Antibody recognition of ribosomal protein uS9

A methionine at the very start of the chain marked the site on bacterial uS9, a protein of the small ribosomal subunit, where it met both chains of a designed antibody Fv. All structures and changes in binding described here were computed, not measured.

The target sequence was: MKYYATGRRKTAIARVWLMPGEGKISINRREAEQYLTRPTNMKFVEQPLVETDTRESYDVWATARGGGLSGQAGAVRLGIARALIRINGEFRAPLKAAGHLSRDPRKKERKKYGRRGARARFQFSKR

The starting design was: VH: QVQLVQSGAEVKKPGASVKVSCKASGYTSTRAALHWVRQAPGQGLEWMGYISLNGKFIKYNEKFRGKATMTSDTSASTAYMELSSLRSDDTAVYYCARLSFLDFKLSYWGQGTTVTVSS VL: DIVMTQSPSTLSASVGDRVTITCKASQDIYDNLAWYQQKPGKAPKLLISDASDLESGVPSRFSGSGSGTEFTLTISSLQPDDFATYFCQQDFEEVPTFGQGTKLEIK

In silico complex, binder last:
């Protein structure tokens, strides 16, 4: 049985499947390191697995389209993070804290601290 | 290269239990998952679940939870499936199978173990 | 669970015929469909992965097509070795499920 999720970054879209295994990662039917070429993109893809201490526990099979390789790496990274949460919901906290659940990793926000009352949160939980 | 060899056929009475084995040989990681699939006579195939050889990852199809118990012996590269409280409708061929990484599909199959439950 | 429906259930054909077997999924599975061949008393053998990718050692007369919910397996010129039961299987997510099978018989 596989754990499936999608990820997006800019115009890139990824479909990601995880299965218990040896820590192998493939993208578009090629080993991820060969597909992504740049070490920084490969490290980017690995980060959700490293953050949850699961890098050696799951094989990843992904397809990516659109955008450039950097955008596709971000899309795959997000898909991996989402699939890990489906495996174990306790992974959500460390993945969120490390910024792996954001489509846009920039954390610059303009905040207004007028009232510290209720804060509405939007979640799309449909799957 | 990768081979999965299963235990021999079993004939059991209703209410008994049976334990089927699947030994992996060739290149096989202790993290590799072995899947169990059953085929009742004249019927299609039903996925039952998987267990990794190191026993760390186990997943059951909810349909078979309580009927099947999966275990493994890491040092023997062997997975086991025990079927309890056998009924006549448990009569089937039970296969073990393994994914190939490149296609992410069940590419390696054991020869199957026929379990017959009859009075 | 995703229900996989094959048609026909039984197909009679002669050597040399072109045959087509269809498989429908109860929801979009993209191209996450495999085709298996099973001969009596034998384990299933993977023929096609990802709807259209022929496995190593499988004769080129076998081909697969489709995406989404509708898929076909085609044998372009039936050979005596091809008489078997054929199953489609989805493994898109969660619980992998199989079609009920298509028995291909010699006429």

Binder residues carry the prefix H: for the heavy chain or L: for the light chain, and target residues carry none. Numbering is sequential along each chain.

Besides Met1 and Lys2, the site included a face of β-strands bearing Trp17, Met19, Pro20 and Trp61. Around it lay the charged residues Arg15, Arg29 and Arg86, which met the light chain, and Glu22 and Glu56, which met the heavy chain. Each candidate was made from the current lead, initially the starting design, and compared with it.

The first candidate had glutamine in place of H:Phe101, a CDR-H3 residue that lay against Lys24, Ile25, Ser26 and Asp59. The result was a predicted loss, and the change was dropped. The complex could not be modelled reliably, but a flexible amide probably covered this stretch less well than a flat ring.

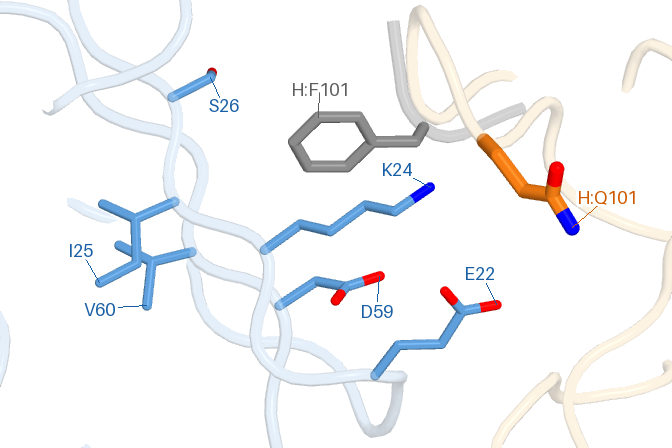
Glutamine (orange) in place of H:Phe101 (gray), laid onto the earlier design's pose, with target residues including Lys24, Ile25, Ser26 and Asp59 in blue. Here and below, any dashes link polar atoms that lie close in one sampled model; the discussion ignores those that don't recur across predictions.

Tyrosine in place of L:Asp53 in CDR-L2 came together with glycine in place of L:Asp91 in CDR-L3. These aspartates had formed salt bridges with Arg29 and Lys2, respectively. A loss was predicted, and the pair was set aside. No dependable structure emerged, and this candidate alone could not show which change was responsible.

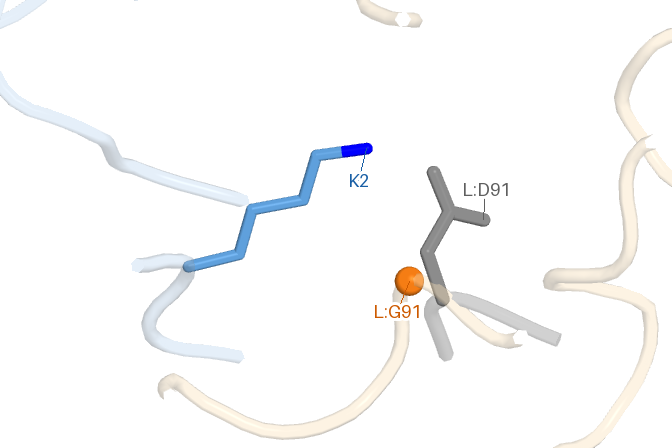
Glycine in place of L:Asp91, beside Lys2.

The next candidate carried phenylalanine in place of L:Glu94, which reached from CDR-L3 to touch Met1, share a backbone hydrogen bond with Lys2 and form a salt bridge with Arg86. It gave a predicted loss and was not kept. Its placement was uncertain, though a bulky, uncharged ring may have suited these positively charged surroundings poorly.

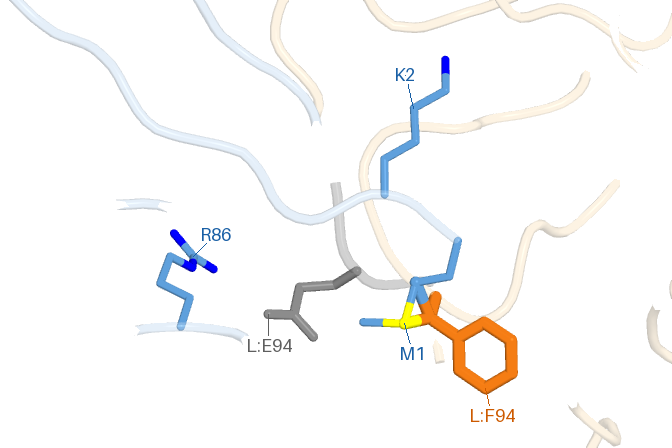
Phenylalanine in place of L:Glu94, with Met1, Lys2 and Arg86.

Tyrosine in place of L:Asp53, the charge partner of Arg29, was then tried alone. With a predicted gain, this candidate became the current lead. The ring rested against Arg29, and H:Arg31 picked up contact with Glu22. Aromatic rings pair well with the flat guanidinium group of arginine, which may have outweighed the salt bridge. The result also implicated the glycine at L:91 in the earlier paired loss.

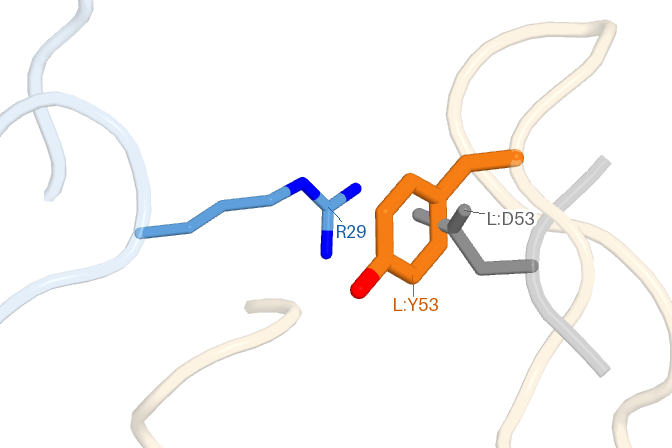
Tyrosine in place of L:Asp53, beside Arg29.

In CDR-H3, tryptophan was put in place of H:Phe104, which sat among Lys2, Trp17, Met19, Asp59 and Trp61 and made a backbone hydrogen bond to Lys2. The prediction was a loss, so phenylalanine stayed. No trustworthy arrangement was found, perhaps because the larger indole fitted this space poorly.

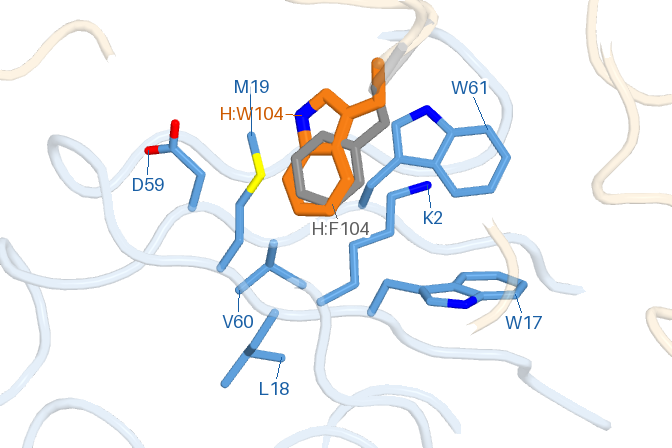
Tryptophan in place of H:Phe104, among Lys2, Trp17, Met19, Asp59 and Trp61.

Another candidate combined tryptophan in place of L:Ser49, a framework residue, with tyrosine in place of L:Glu94. In the current lead, the serine was hydrogen-bonded to Arg29, and the glutamate's backbone to that of Met1. A large predicted loss followed, and neither change was retained. The binding geometry was unresolved. An aromatic ring at L:94 had again accompanied a loss, but its share could not be separated from the tryptophan's.

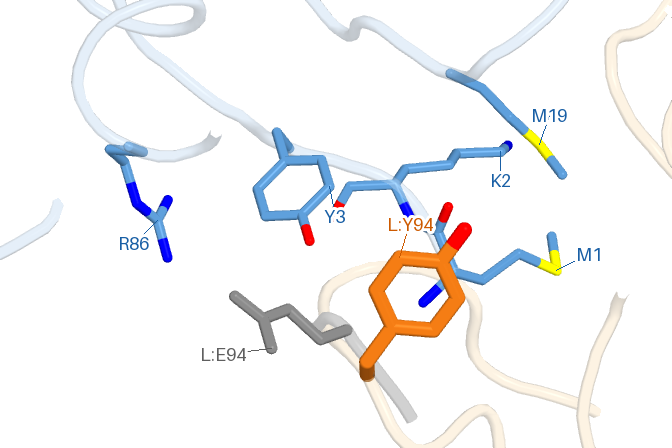
Tyrosine in place of L:Glu94, laid onto the earlier design's pose near Met1, Lys2 and Arg86.

Isoleucine in place of L:Tyr30 altered a CDR-L1 residue that leaned on Arg15. This brought a predicted gain and was carried forward. Isoleucine still touched Arg15, while H:Asp103 gained a salt bridge with Arg29 and L:Phe92 settled against Trp17. The smaller side chain may have allowed other loops to seat more closely.

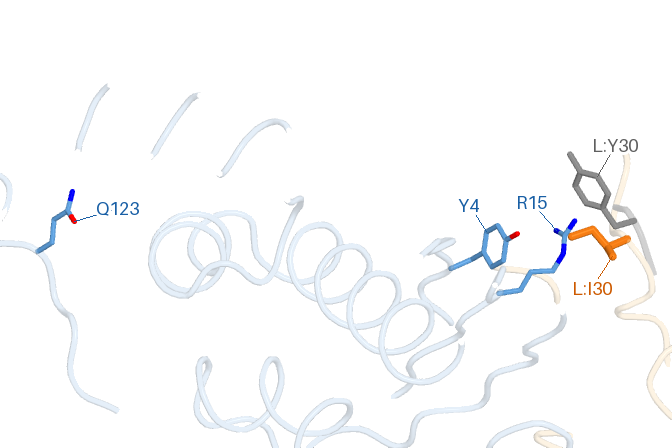
Isoleucine in place of L:Tyr30, with Tyr4, Arg15 and Gln123.

Glutamine in place of H:Phe57 in CDR-H2 was paired with tyrosine in place of L:Ile30. The phenylalanine had covered Pro20, Ser57 and Tyr58, and the isoleucine had met Arg15. The pair was dropped after a predicted loss. Glutamine reached only Pro20, tyrosine only grazed Arg15, H:Leu99 left Met1, and the contacts that had arrived with isoleucine disappeared. Both changes plausibly contributed.

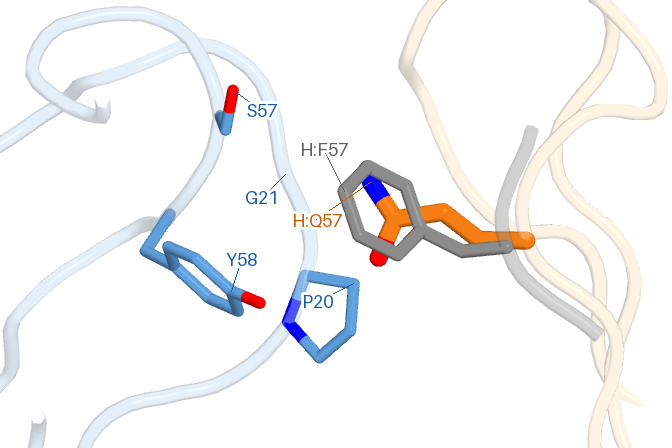
Glutamine in place of H:Phe57, with Pro20, Ser57 and Tyr58.

Tryptophan in place of H:Phe104 recurred, now alongside L:Ile30, with the phenylalanine still surrounded by Lys2, Trp17, Met19, Asp59 and Trp61. Again a loss was predicted and the current lead stood. This time the indole could be placed, keeping those neighbours and adding Leu18 and Val60. Some contacts formed elsewhere, but CDR-H1 gave up packing against Glu22, Glu56 and Met1. Accommodating the larger ring seemed to shift the binder at the expense of that loop.

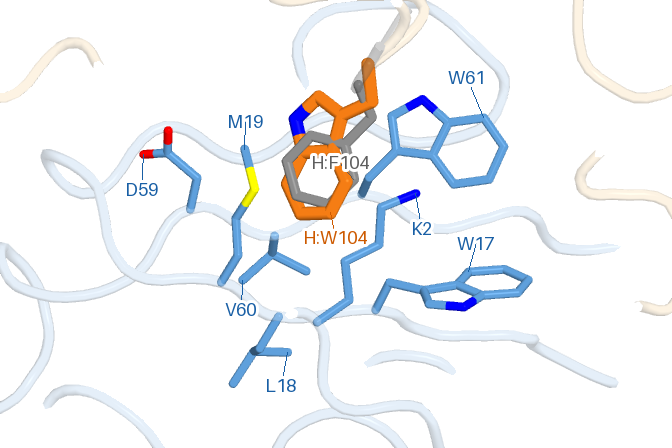
Tryptophan in place of H:Phe104, with Lys2, Trp17 to Met19, and Asp59 to Trp61.

Proline in place of H:Arg31 in CDR-H1 came with glutamate in place of L:Ile30, the neighbour of Arg15. The heavy-chain arginine had touched Glu22 and held Glu56 by a salt bridge and a hydrogen bond to its backbone. The outcome was a predicted loss, and both changes were discarded. Glutamate formed a salt bridge with Arg15, but proline released Glu56 and scarcely reached Glu22. H:Asp103 also parted from Arg29, and L:Phe92 from Trp17. The new charge pair apparently could not repay what was lost.

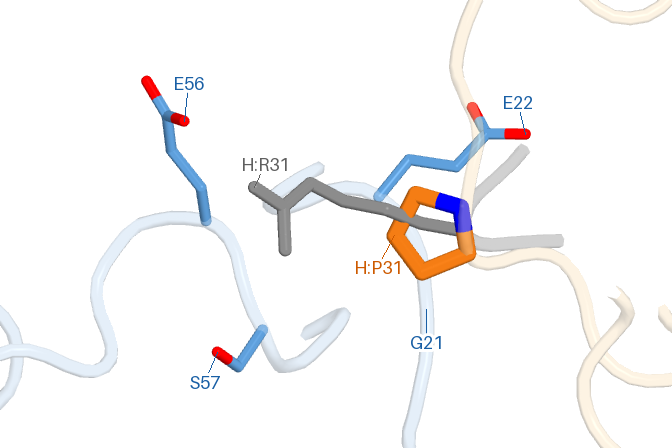
Proline in place of H:Arg31, near Glu22 and Glu56.

Lysine in place of H:Arg31 was combined with valine in place of H:Ala33 in the same loop. The arginine had engaged Glu22 and Glu56, while the alanine only brushed Met19 and Pro20. A gain was predicted, and both changes entered the current lead. Lysine kept the Glu22 contact and the polar bonds to Glu56, and valine packed against Pro20. Elsewhere H:Phe101 reached Glu31, and L:Asp91 lost packing against Lys2. Better filling beside Pro20 was a plausible reason, although neither change was tested alone.

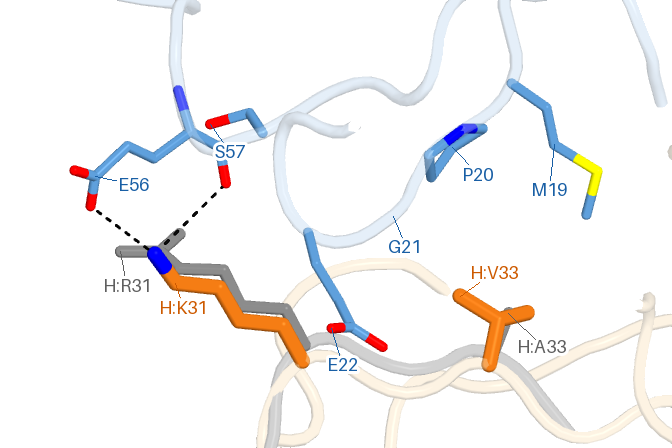
Lysine in place of H:Arg31 and valine in place of H:Ala33, with Met19, Pro20, Glu22 and Glu56.

Leucine in place of L:Pro96 changed a CDR-L3 residue that lay against Met1. The predicted loss was large, and proline remained. Leucine found no lasting contact with the target, and the framework residue H:Trp47 also lost Met1, although L:Asp91 regained its packing against Lys2. The rigid proline probably helped shape the recess that received the methionine.

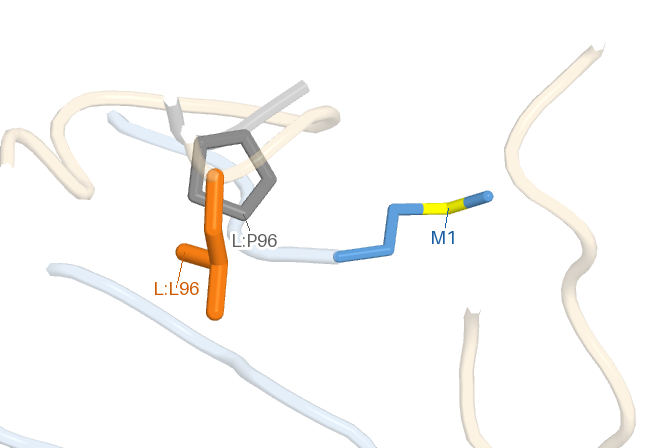
Leucine in place of L:Pro96, beside Met1.

Within CDR-H3, glycine in place of H:Arg98 accompanied threonine in place of H:Asp103. The original residues had formed salt bridges with Glu22 and Arg29, respectively. This candidate showed a predicted loss and was set aside. Glycine made no consistent contact, and threonine only skimmed Arg29 and Trp61. New interactions, including a salt bridge from L:Glu55 to Arg29, seemingly did not compensate for the missing charge pairs or a more flexible loop.

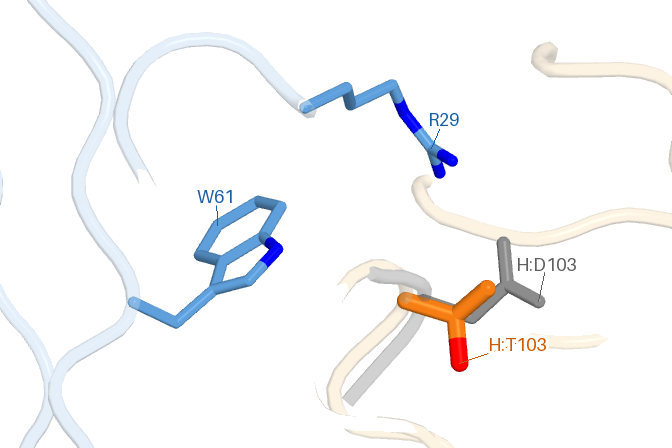
Threonine in place of H:Asp103, with Arg29 and Trp61.

Alanine in place of L:Ser49 removed the hydroxyl from a residue hydrogen-bonded to Arg29. Predicted binding was essentially unchanged, and serine was retained. Alanine hardly reached Arg29, suggesting that the hydrogen bond added little where the arginine had other partners.

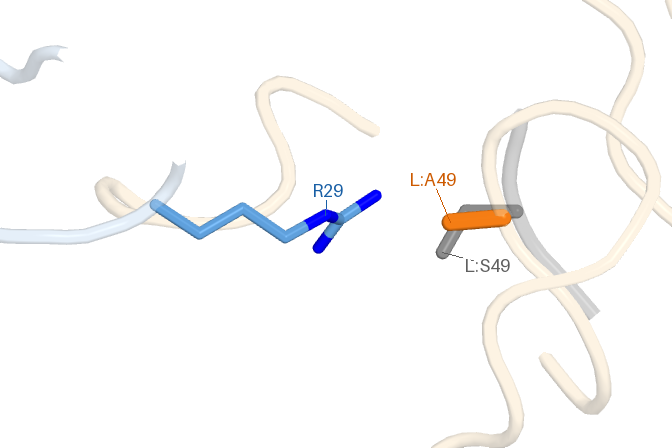
Alanine in place of L:Ser49, beside Arg29.

Leucine in place of H:Asp103 replaced an acid that formed a salt bridge with the same arginine. The prediction stayed about level, leaving the current lead as it was. Leucine made only glancing contact with Arg29 and Trp61, while L:Asp50 packed against Arg29. The bridge thus appeared dispensable, which made the glycine at H:98 the likelier cause of the earlier paired loss, though threonine and leucine need not behave alike.

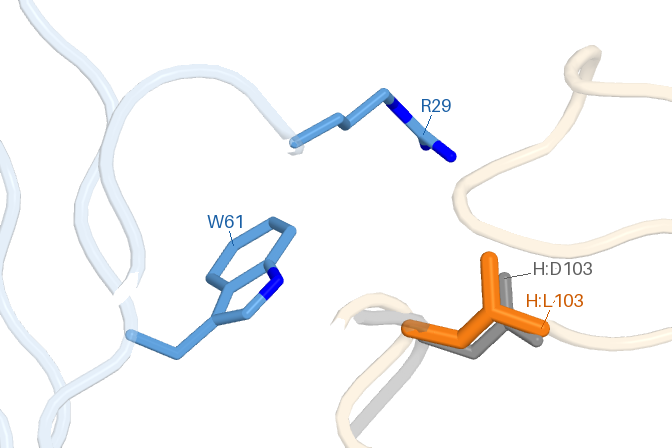
Leucine in place of H:Asp103, with Arg29 and Trp61.

Leucine was also put in place of H:Phe57, whose ring spanned Pro20, Ser57 and Tyr58. It produced a large predicted loss and was dropped. Like glutamine before it, leucine touched only Pro20. In addition, H:Ser29 left Glu22, H:Val33 left Pro20, and H:Lys31 lost its hydrogen bond to Glu56. The ring's reach toward Tyr58 probably mattered in both cases, but the contacts did not establish why CDR-H1 loosened only with leucine.

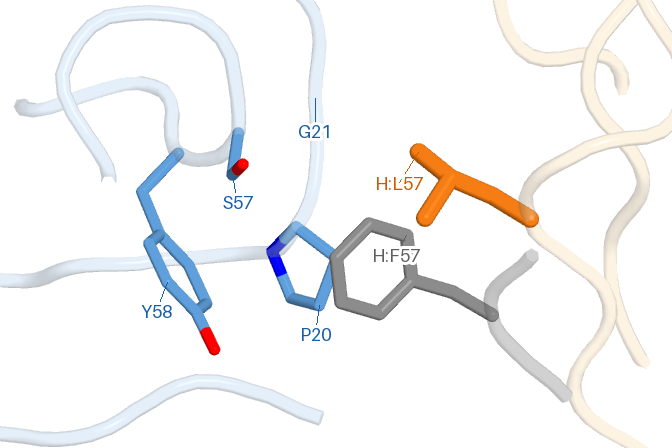
Leucine in place of H:Phe57, with Pro20, Ser57 and Tyr58.

Asparagine in place of H:Leu102 altered a CDR-H3 residue that lay along Arg29 and Arg30 and made a backbone hydrogen bond to Trp61. Neither a clear gain nor a clear loss was predicted, and leucine stayed. Asparagine only brushed Arg29 and Trp61, and its loop neighbours lost contacts with Glu31, Arg29 and Met19. The contacts did not explain why this cost so little.

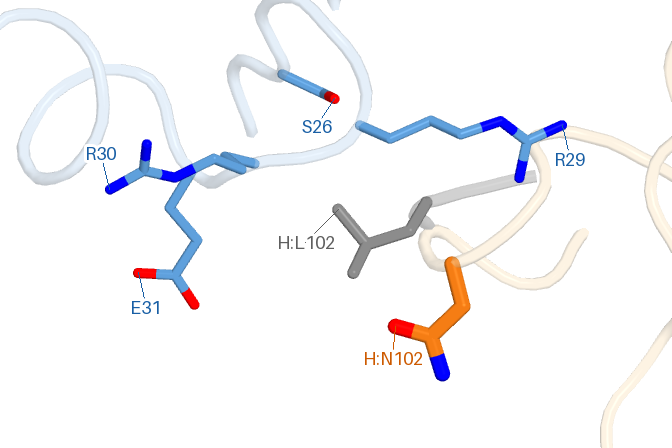
Asparagine in place of H:Leu102, with Ser26, Arg29, Arg30 and Glu31.

The best design overall therefore carried L:Tyr53, L:Ile30, H:Lys31 and H:Val33, which together gave a large predicted gain over the start and a confidently modelled interface.

Its sequence was: VH: QVQLVQSGAEVKKPGASVKVSCKASGYTSTKAVLHWVRQAPGQGLEWMGYISLNGKFIKYNEKFRGKATMTSDTSASTAYMELSSLRSDDTAVYYCARLSFLDFKLSYWGQGTTVTVSS VL: DIVMTQSPSTLSASVGDRVTITCKASQDIIDNLAWYQQKPGKAPKLLISDASYLESGVPSRFSGSGSGTEFTLTISSLQPDDFATYFCQQDFEEVPTFGQGTKLEIK

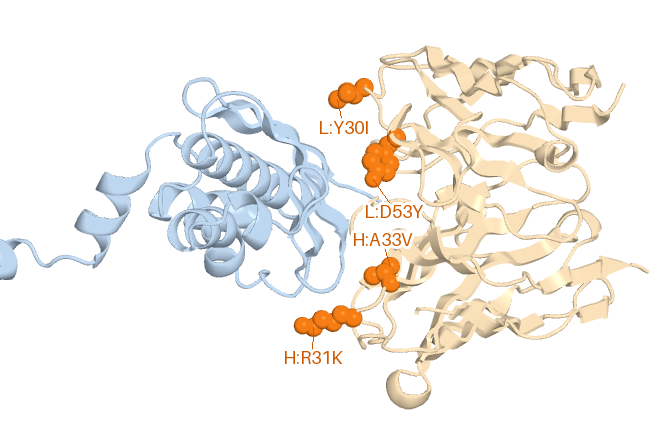
The whole final complex, with the target in pale blue, the binder in pale orange and the side chains that differ from the start as orange spheres.

Against this target, the predictions favored phenylalanine at H:57 over Pro20 and Tyr58, at H:101 along Lys24 to Ser26, and at H:104 among Trp17, Met19 and Trp61. Around Met1 and Lys2, they favored keeping proline at L:96, glutamate at L:94 and aspartate at L:91. Near Glu22 and Glu56, the evidence came from paired changes and leaned toward basic side chains at H:31 and H:98, with valine at H:33 against Pro20. The target's arginines did not always call for an opposite charge, since tyrosine at L:53 suited Arg29 and isoleucine at L:30 suited Arg15. Near Arg29, alanine at L:49, asparagine at H:102 and leucine at H:103 were each tolerated.

The predictions disfavored removing the rings at H:57 or H:101, enlarging the one at H:104, placing an aromatic residue at L:94, and exchanging L:Pro96 for leucine. Less directly, they argued against glycine or proline at the charged positions L:91, H:98 and H:31. Close fit generally counted for more in predicted binding than added bulk or an added salt bridge.